# A Minibinder for a DUF86 Domain-Containing Protein

The target is a DUF86 domain-containing protein from the DPANN group.

Target sequence: MMDAKKKILSKLEEMNRYLGELEDILPEKEREYLRDLTIRRACEKTVESAIEAVISIISIVVSSNKLGLPQSEDDLIDTIEKKKILSQETAEKIRQMKGFRNILVHKYGEIDDALSYQFLTEEIDDFSQFEKEIKACLASQQL

Starting binder: MSEDEELFRSVVEAIEKAMARDDLAELEKIYRELEARRGDQVFDDLLGVFYFFVGRWRKRKRQ

Predicted starting complex, target first:
Amino acid sequence: MMDAKKKILSKLEEMNRYLGELEDILPEKEREYLRDLTIRRACEKTVESAIEAVISIISIVVSSNKLGLPQSEDDLIDTIEKKKILSQETAEKIRQMKGFRNILVHKYGEIDDALSYQFLTEEIDDFSQFEKEIKACLASQQL
Amino acid sequence: MSEDEELFRSVVEAIEKAMARDDLAELEKIYRELEARRGDQVFDDLLGVFYFFVGRWRKRKRQ
Repeated sequence: MMDAKKKILSKLEEMNRYLGELEDILPEKEREYLRDLTIRRACEKTVESAIEAVISIISIVVSSNKLGLPQSEDDLIDTIEKKKILSQETAEKIRQMKGFRNILVHKYGEIDDALSYQFLTEEIDDFSQFEKEIKACLASQQL
Repeated sequence: MSEDEELFRSVVEAIEKAMARDDLAELEKIYRELEARRGDQVFDDLLGVFYFFVGRWRKRKRQ
């Protein structure tokens, strides 16, 4: 049993715990999200953590498969897409996730809270597709 | 007020203005400028932000 495989599966579990927490706290109505600062901050931190788990998984896959020495998160995503471990569609969604996380973490400007709510409600399936594709890679054992 | 914060704000404003005007040529120009500077953390962050805003903008246009 490969050490990298255990790390990847553990990180997928971590990702899913954050997504479960997000589902529990995210209001069903946009107006509730828009008017509740505490809810917004909780959702933002929770999804940030889920996105960081995604990037960490990609880093482990690239490193463990000796796919190169990427110099940035964008290089990581490009590499895993080029190697066909992630589909083009999934890689594009992860680039969007990274962008959302960067706004939240670096505080460069204010994010439109309505856009945040739309992202949180409409794109959560992107994590599920990511997990499906990673697990397919692990099952194929193309190491 | 940091130089990185000013650059970030300026680029985000440029992206938003281009999207509001449906100016695909300007968006492509911004993309190329960010892509040319890959490896620099500030530009890597901005490239991610570009993907986020433009991805959402494309989805709204289709609907």

All structures and binding effects described here are computed predictions, not experimental measurements.

## The charged rim and central aromatic

The first step makes K59G in the starting binder, the initial baseline. K59, on helix 3, forms a salt bridge with target E123. Applied to this binder, K59G is predicted to be roughly neutral for binding, and it is not kept. The bridge disappears, as does the hydrogen bond from binder R56 to target Q118, suggesting that neither is essential.

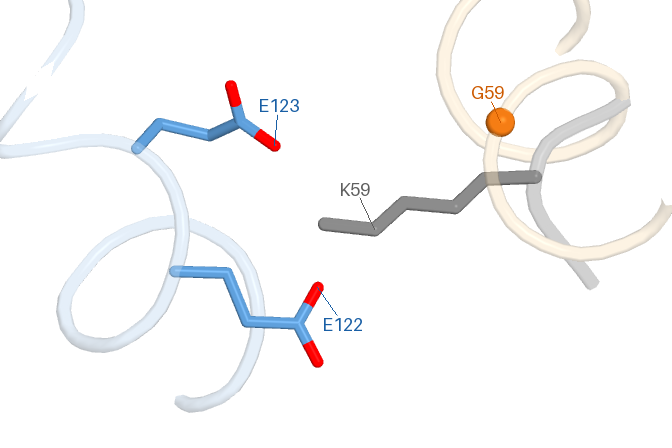
K59G beside target E122 and E123, with the old side chain gray, the new one orange and target residues blue. Each close-up shows one of several predicted models, with close polar atoms joined by dashes; the text goes by what most predictions agree on, which may be fewer bonds.

R38Y replaces a loop arginine that pairs with target D75 and D78. The mutation weakens predicted binding, and the binder can no longer be placed reliably. Tyrosine probably cannot stand in for a positive charge beside these acids.

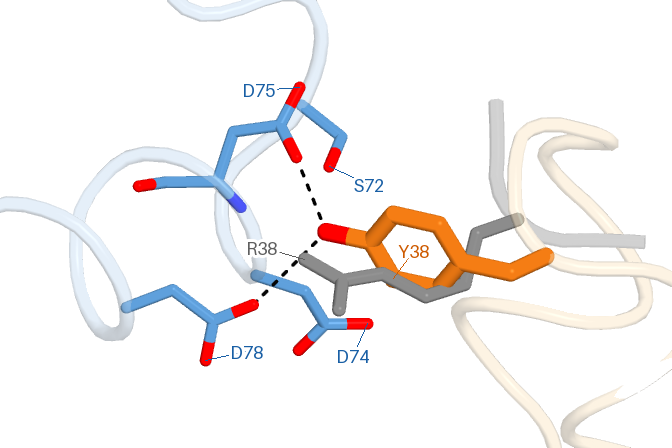
R38Y near target S72, D74, D75 and D78.

F52W enlarges a helix 3 ring that rests against target G99, F100, I103, I111 and F119. Introduced into the baseline, it produces a computed loss in binding. No dependable complex emerges; the indole may be too bulky for this hydrophobic pocket.

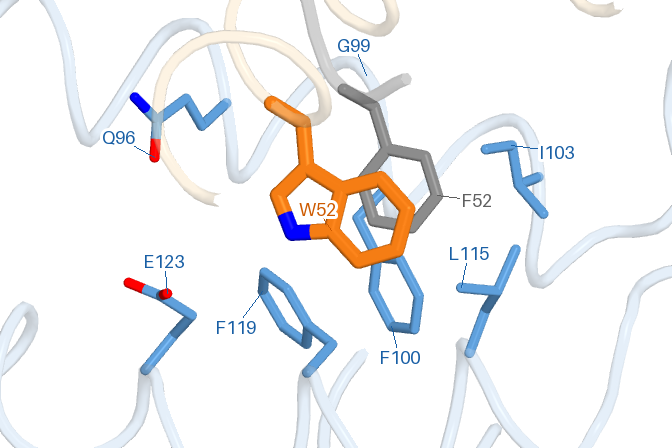
F52W among target G99, F100, I103 and F119.

D44K+R56W+R60I alters helix 3. D44 lies near the like charge of target D74, and R60 has no steady partner. R56 touches and hydrogen-bonds to target Q118 while bridging to E122 and E123. The combination is predicted to be detrimental, and its binding geometry is uncertain. Lost salt bridges or tryptophan's bulk could be responsible, but no mutation can be singled out.

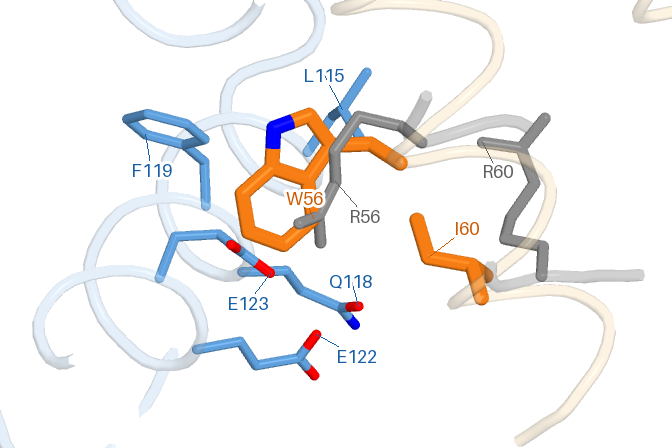
R56W+R60I near target L115, Q118, F119, E122 and E123.

D40E lengthens a loop residue that has no lasting contact with the target. It has essentially no effect on modelled binding and is set aside. Glutamate likewise finds no partner, as suits a position outside the interface.

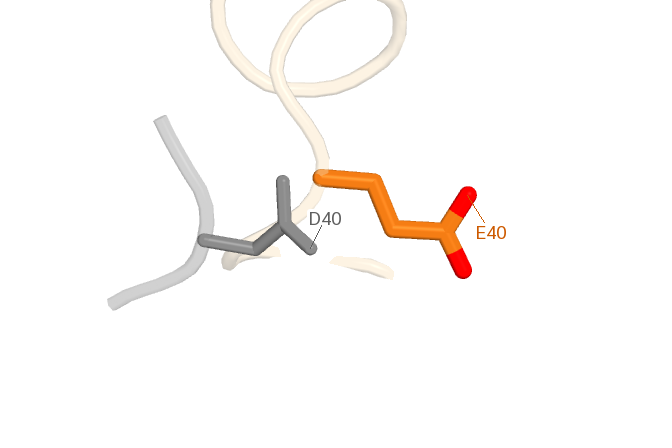
D40E, with no target residue close enough to draw.

R38M+R56E+K59M removes the positive charges that pair with target D75, D78, E122 and E123. In the baseline, it produces a predicted loss in binding, with no well-defined complex. Methionine cannot form salt bridges and E56 may repel the target's glutamates, although these effects cannot be separated.

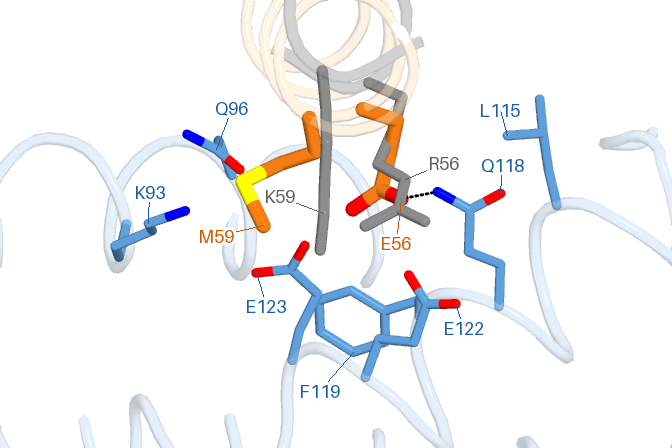
R56E+K59M near target K93, Q118, E122 and E123.

F8I+D45R+R56T changes R56 again, along with F8 on helix 1, which leans on target Y108, and D45 on helix 3, which hydrogen-bonds to target N102, H106 and Y108. The set is predicted to be detrimental to binding. Placement becomes unreliable, perhaps because aromatic and polar contacts are disturbed together.

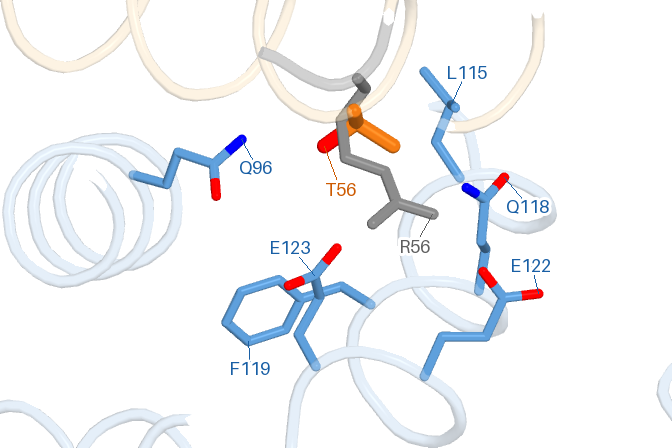
R56T near target L115, Q118, F119, E122 and E123.

## The surface around target D74 and K98

G48D adds a side chain where helix 3 only grazes target R95, K98 and G99. It leaves predicted binding about the same and is not adopted. D48 lies against target K98, forms a salt bridge with it and hydrogen-bonds to N102, while binder F8 gains contact with target H106. Costs seem to offset these gains: D48 approaches the like charge of target D74, and binder R38 and Y51 lose target D75 and Q96, respectively.

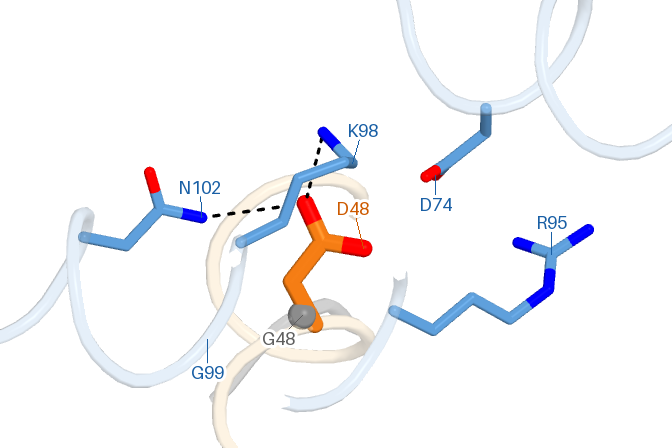
G48D among target D74, R95, K98, G99 and N102.

R38H returns to the arginine paired with target D75 and D78. Introduced into the baseline, it produces a computed loss in binding and leaves the docking uncertain. Histidine is shorter and mostly uncharged, so this result, like R38Y, suggests a need for a long cation.

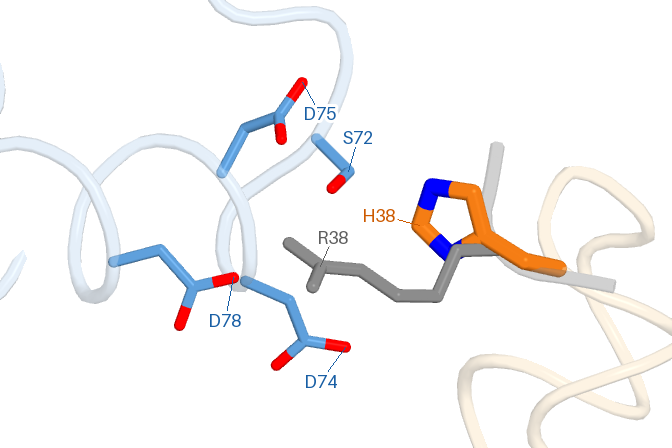
R38H near target S72, D74, D75 and D78.

D44G removes the carboxylate that sits close to target D74. Applied to this binder, it is predicted to be strongly beneficial, and it becomes the baseline. G44 makes a backbone hydrogen bond to target K98 and binder D45 gains one to target N102, although binder E35 now nears the like charge of target D78. Glycine probably both relieves repulsion and lets the helix approach more closely.

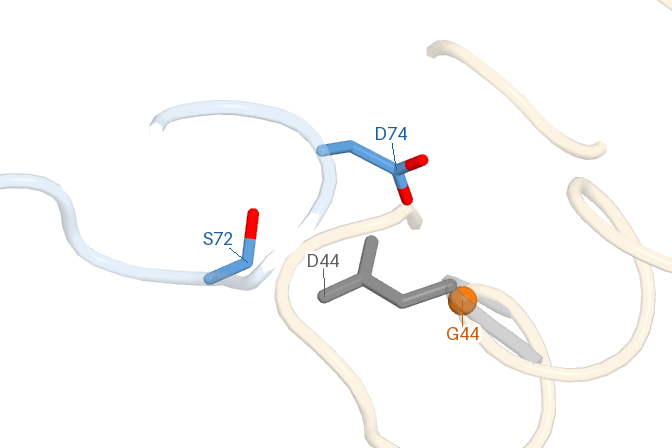
D44G beside target S72 and D74.

G44N puts a neutral side chain on the residue whose backbone now bonds to target K98. It greatly weakens predicted binding, and no trustworthy arrangement is found. Since both aspartate and asparagine fare much worse than glycine, small size or backbone freedom appears to matter beyond charge alone.

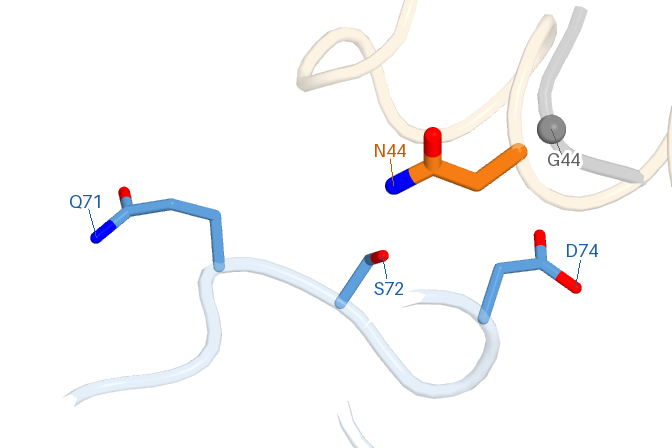
G44N beside target Q71, S72 and D74.

V49L extends a helix 3 side chain that meets target I103. In the baseline, it produces a large loss in modelled binding. The complex is poorly defined; leucine keeps the hydrophobic character but may not fit the available space.

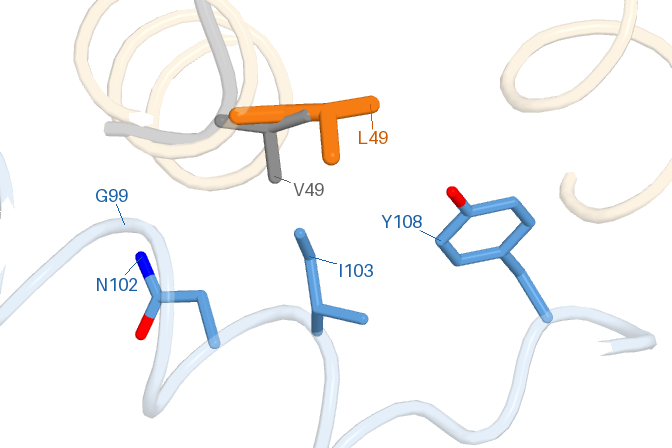
V49L near target G99, N102, I103 and Y108.

G48M replaces the glycine that now brushes target R95, K98, G99 and N102. It is predicted to be beneficial and joins D44G in the baseline. M48 lies against target D74, R95 and K98, while binder V49 gains target G99 and binder F52 gains target Q96. Binder E35 no longer crowds target D78, though R38 loses its packing with target D74 and G44 its bond to target K98. Methionine plausibly fills a gap without placing another acid near target D74.

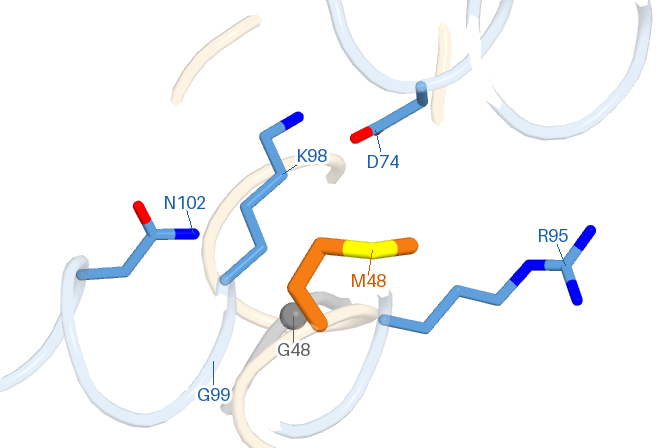
G48M among target D74, R95, K98, G99 and N102.

## The middle of helix 3

F52S removes the ring now surrounded by target Q96, G99, F100, I103, I111, L115 and F119. It sharply weakens computed binding, leaving no credible docked structure. Serine presumably leaves the pocket empty where tryptophan overfills it.

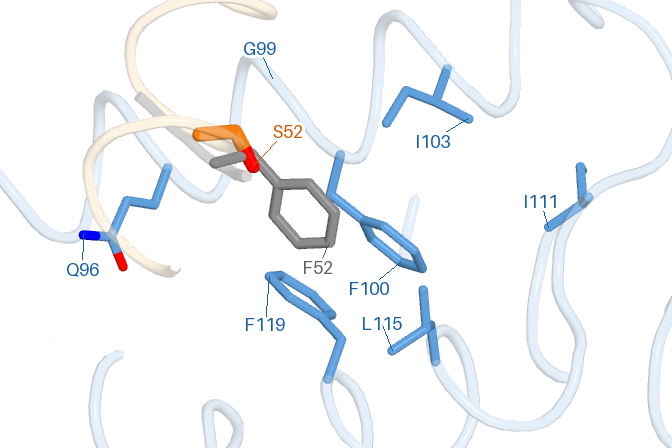
F52S among target G99, F100, I103, I111, L115 and F119.

D45S+M48S+Y51Q changes D45, which engages target N102; M48, which covers target D74, R95 and K98; and Y51, which rests on target R95. Together they produce a large predicted loss in binding. S45 only skims target N102 and H106, S48 touches and hydrogen-bonds to target K98, and Q51 still meets target R95. Binder V49 and R56 lose target G99 and L115, respectively, and binder K59 nears the like charge of target K93. Thinner packing is a likely cause, though each mutation's share is unknown.

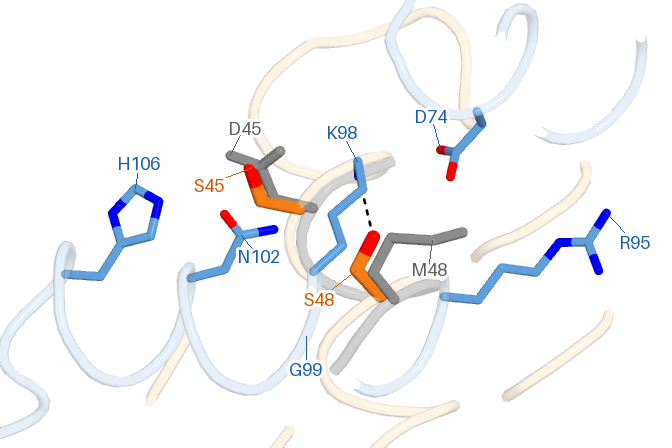
D45S+M48S near target D74, R95, K98, N102 and H106.

Y51F+F52D+R56K alters the tyrosine on target R95, the pocket phenylalanine, and the arginine that now meets target L115, E122 and E123. The set is predicted to be highly detrimental, and its placement is unresolved. Burying aspartate in a hydrophobic pocket is a plausible cost, but the other mutations may contribute.

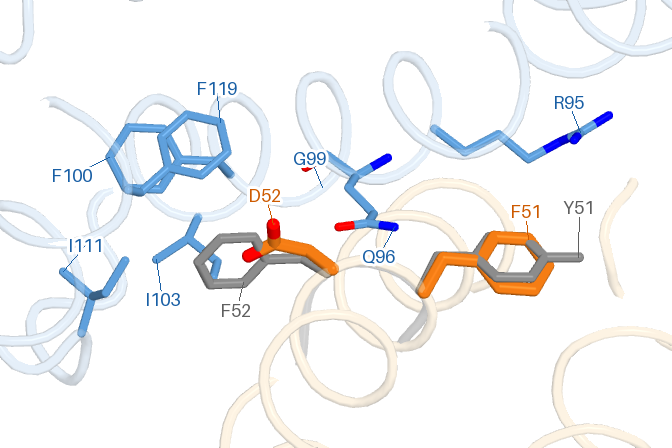
Y51F+F52D laid onto the earlier design's pose, near target R95, F100, I103 and F119.

M48E puts an acid in place of the methionine lying against target D74, R95 and K98. It greatly weakens expected binding. E48 forms a salt bridge with target K98 and a hydrogen bond with N102, and binder R38 gains a bridge to target D74, but E48 also sits near target E73 and D74. As with aspartate here, repulsion probably offsets the polar gains, and this time methionine's broader packing is forfeited too.

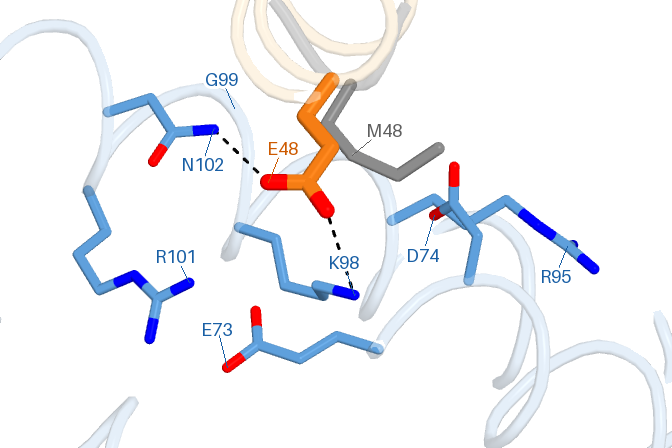
M48E among target E73, D74, R95, K98 and N102.

## The patch around target L115

F8S+F53D+R56K changes F8, now against target H106; F53, which covers target I103 and L115 from helix 3; and R56, beside target L115, E122 and E123. Introduced into the baseline, the set produces a large computed loss in binding. No reliable complex results, possibly because two aromatic contacts give way to polar groups, though no mutation is isolated.

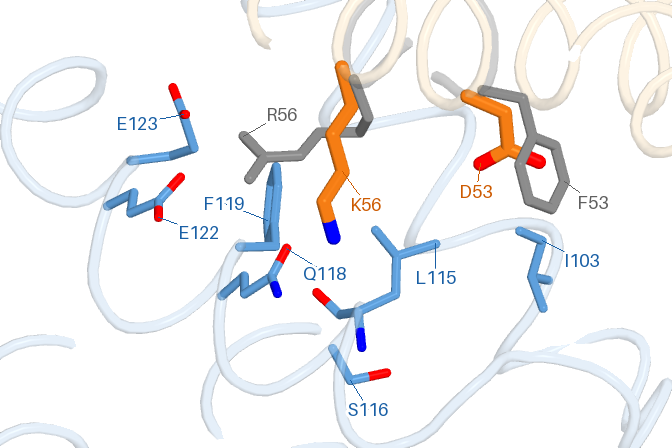
F53D+R56K laid onto the earlier design's pose, near target I103, L115, E122 and E123.

K29R+R56M+R60N changes the same R56, together with K29 on helix 2, which has no steady target contact, and R60, which just reaches target L115. The combination is predicted to be beneficial and becomes the baseline. M56 gives up the salt bridges and nestles against target L115, Q118 and F119, N60 hydrogen-bonds to target Q118, and R29 remains without a partner. Flexible nonpolar packing and an amide hydrogen bond may suit this patch better than charge does, but the credit belongs to the set.

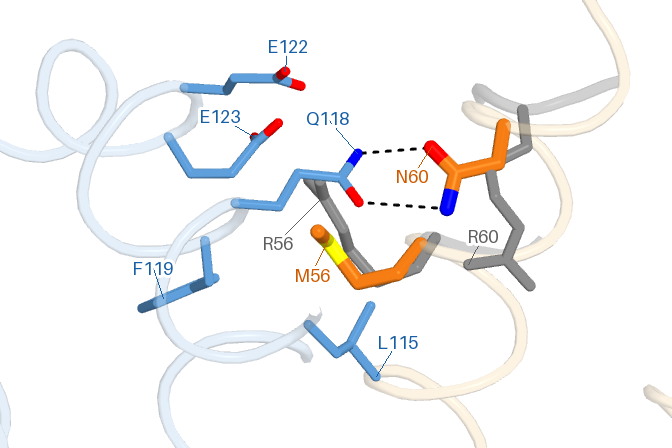
R56M+R60N near target L115, Q118, F119, E122 and E123.

## The whole interface

The best design carries K29R+D44G+G48M+R56M+R60N and is predicted to bind far better than the start, with a confidently modelled interface.

Final binder: MSEDEELFRSVVEAIEKAMARDDLAELERIYRELEARRGDQVFGDLLMVFYFFVGMWRKNKRQ

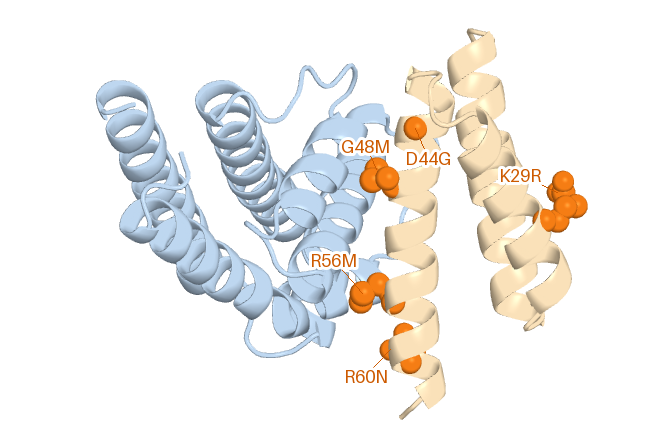
The final complex, with the target pale blue, the binder pale orange and side chains that differ from the start as orange spheres.

The predictions favor a binder whose helix 3 presents a closely fitted, largely nonpolar face. Phenylalanine at 52 fills the pocket lined by target F100, I103 and F119, flanked by valine at 49 and aromatics at 51 and 53. Near target D74, they favor glycine at 44 and a long, uncharged methionine at 48, with arginine at 38 reaching target D78.

Support for F8, D45, Y51, F53 and the M56 and N60 pair is less direct, since these binder positions change only in combinations. K59 pairs with the target's glutamates but appears dispensable in the starting binder.

The predictions argue against replacing glycine at 44, enlarging valine at 49, resizing the ring at 52, neutralizing 38 or exchanging methionine at 48 for an acid. On this surface, a new salt bridge is expected to help little if it also brings like charges together.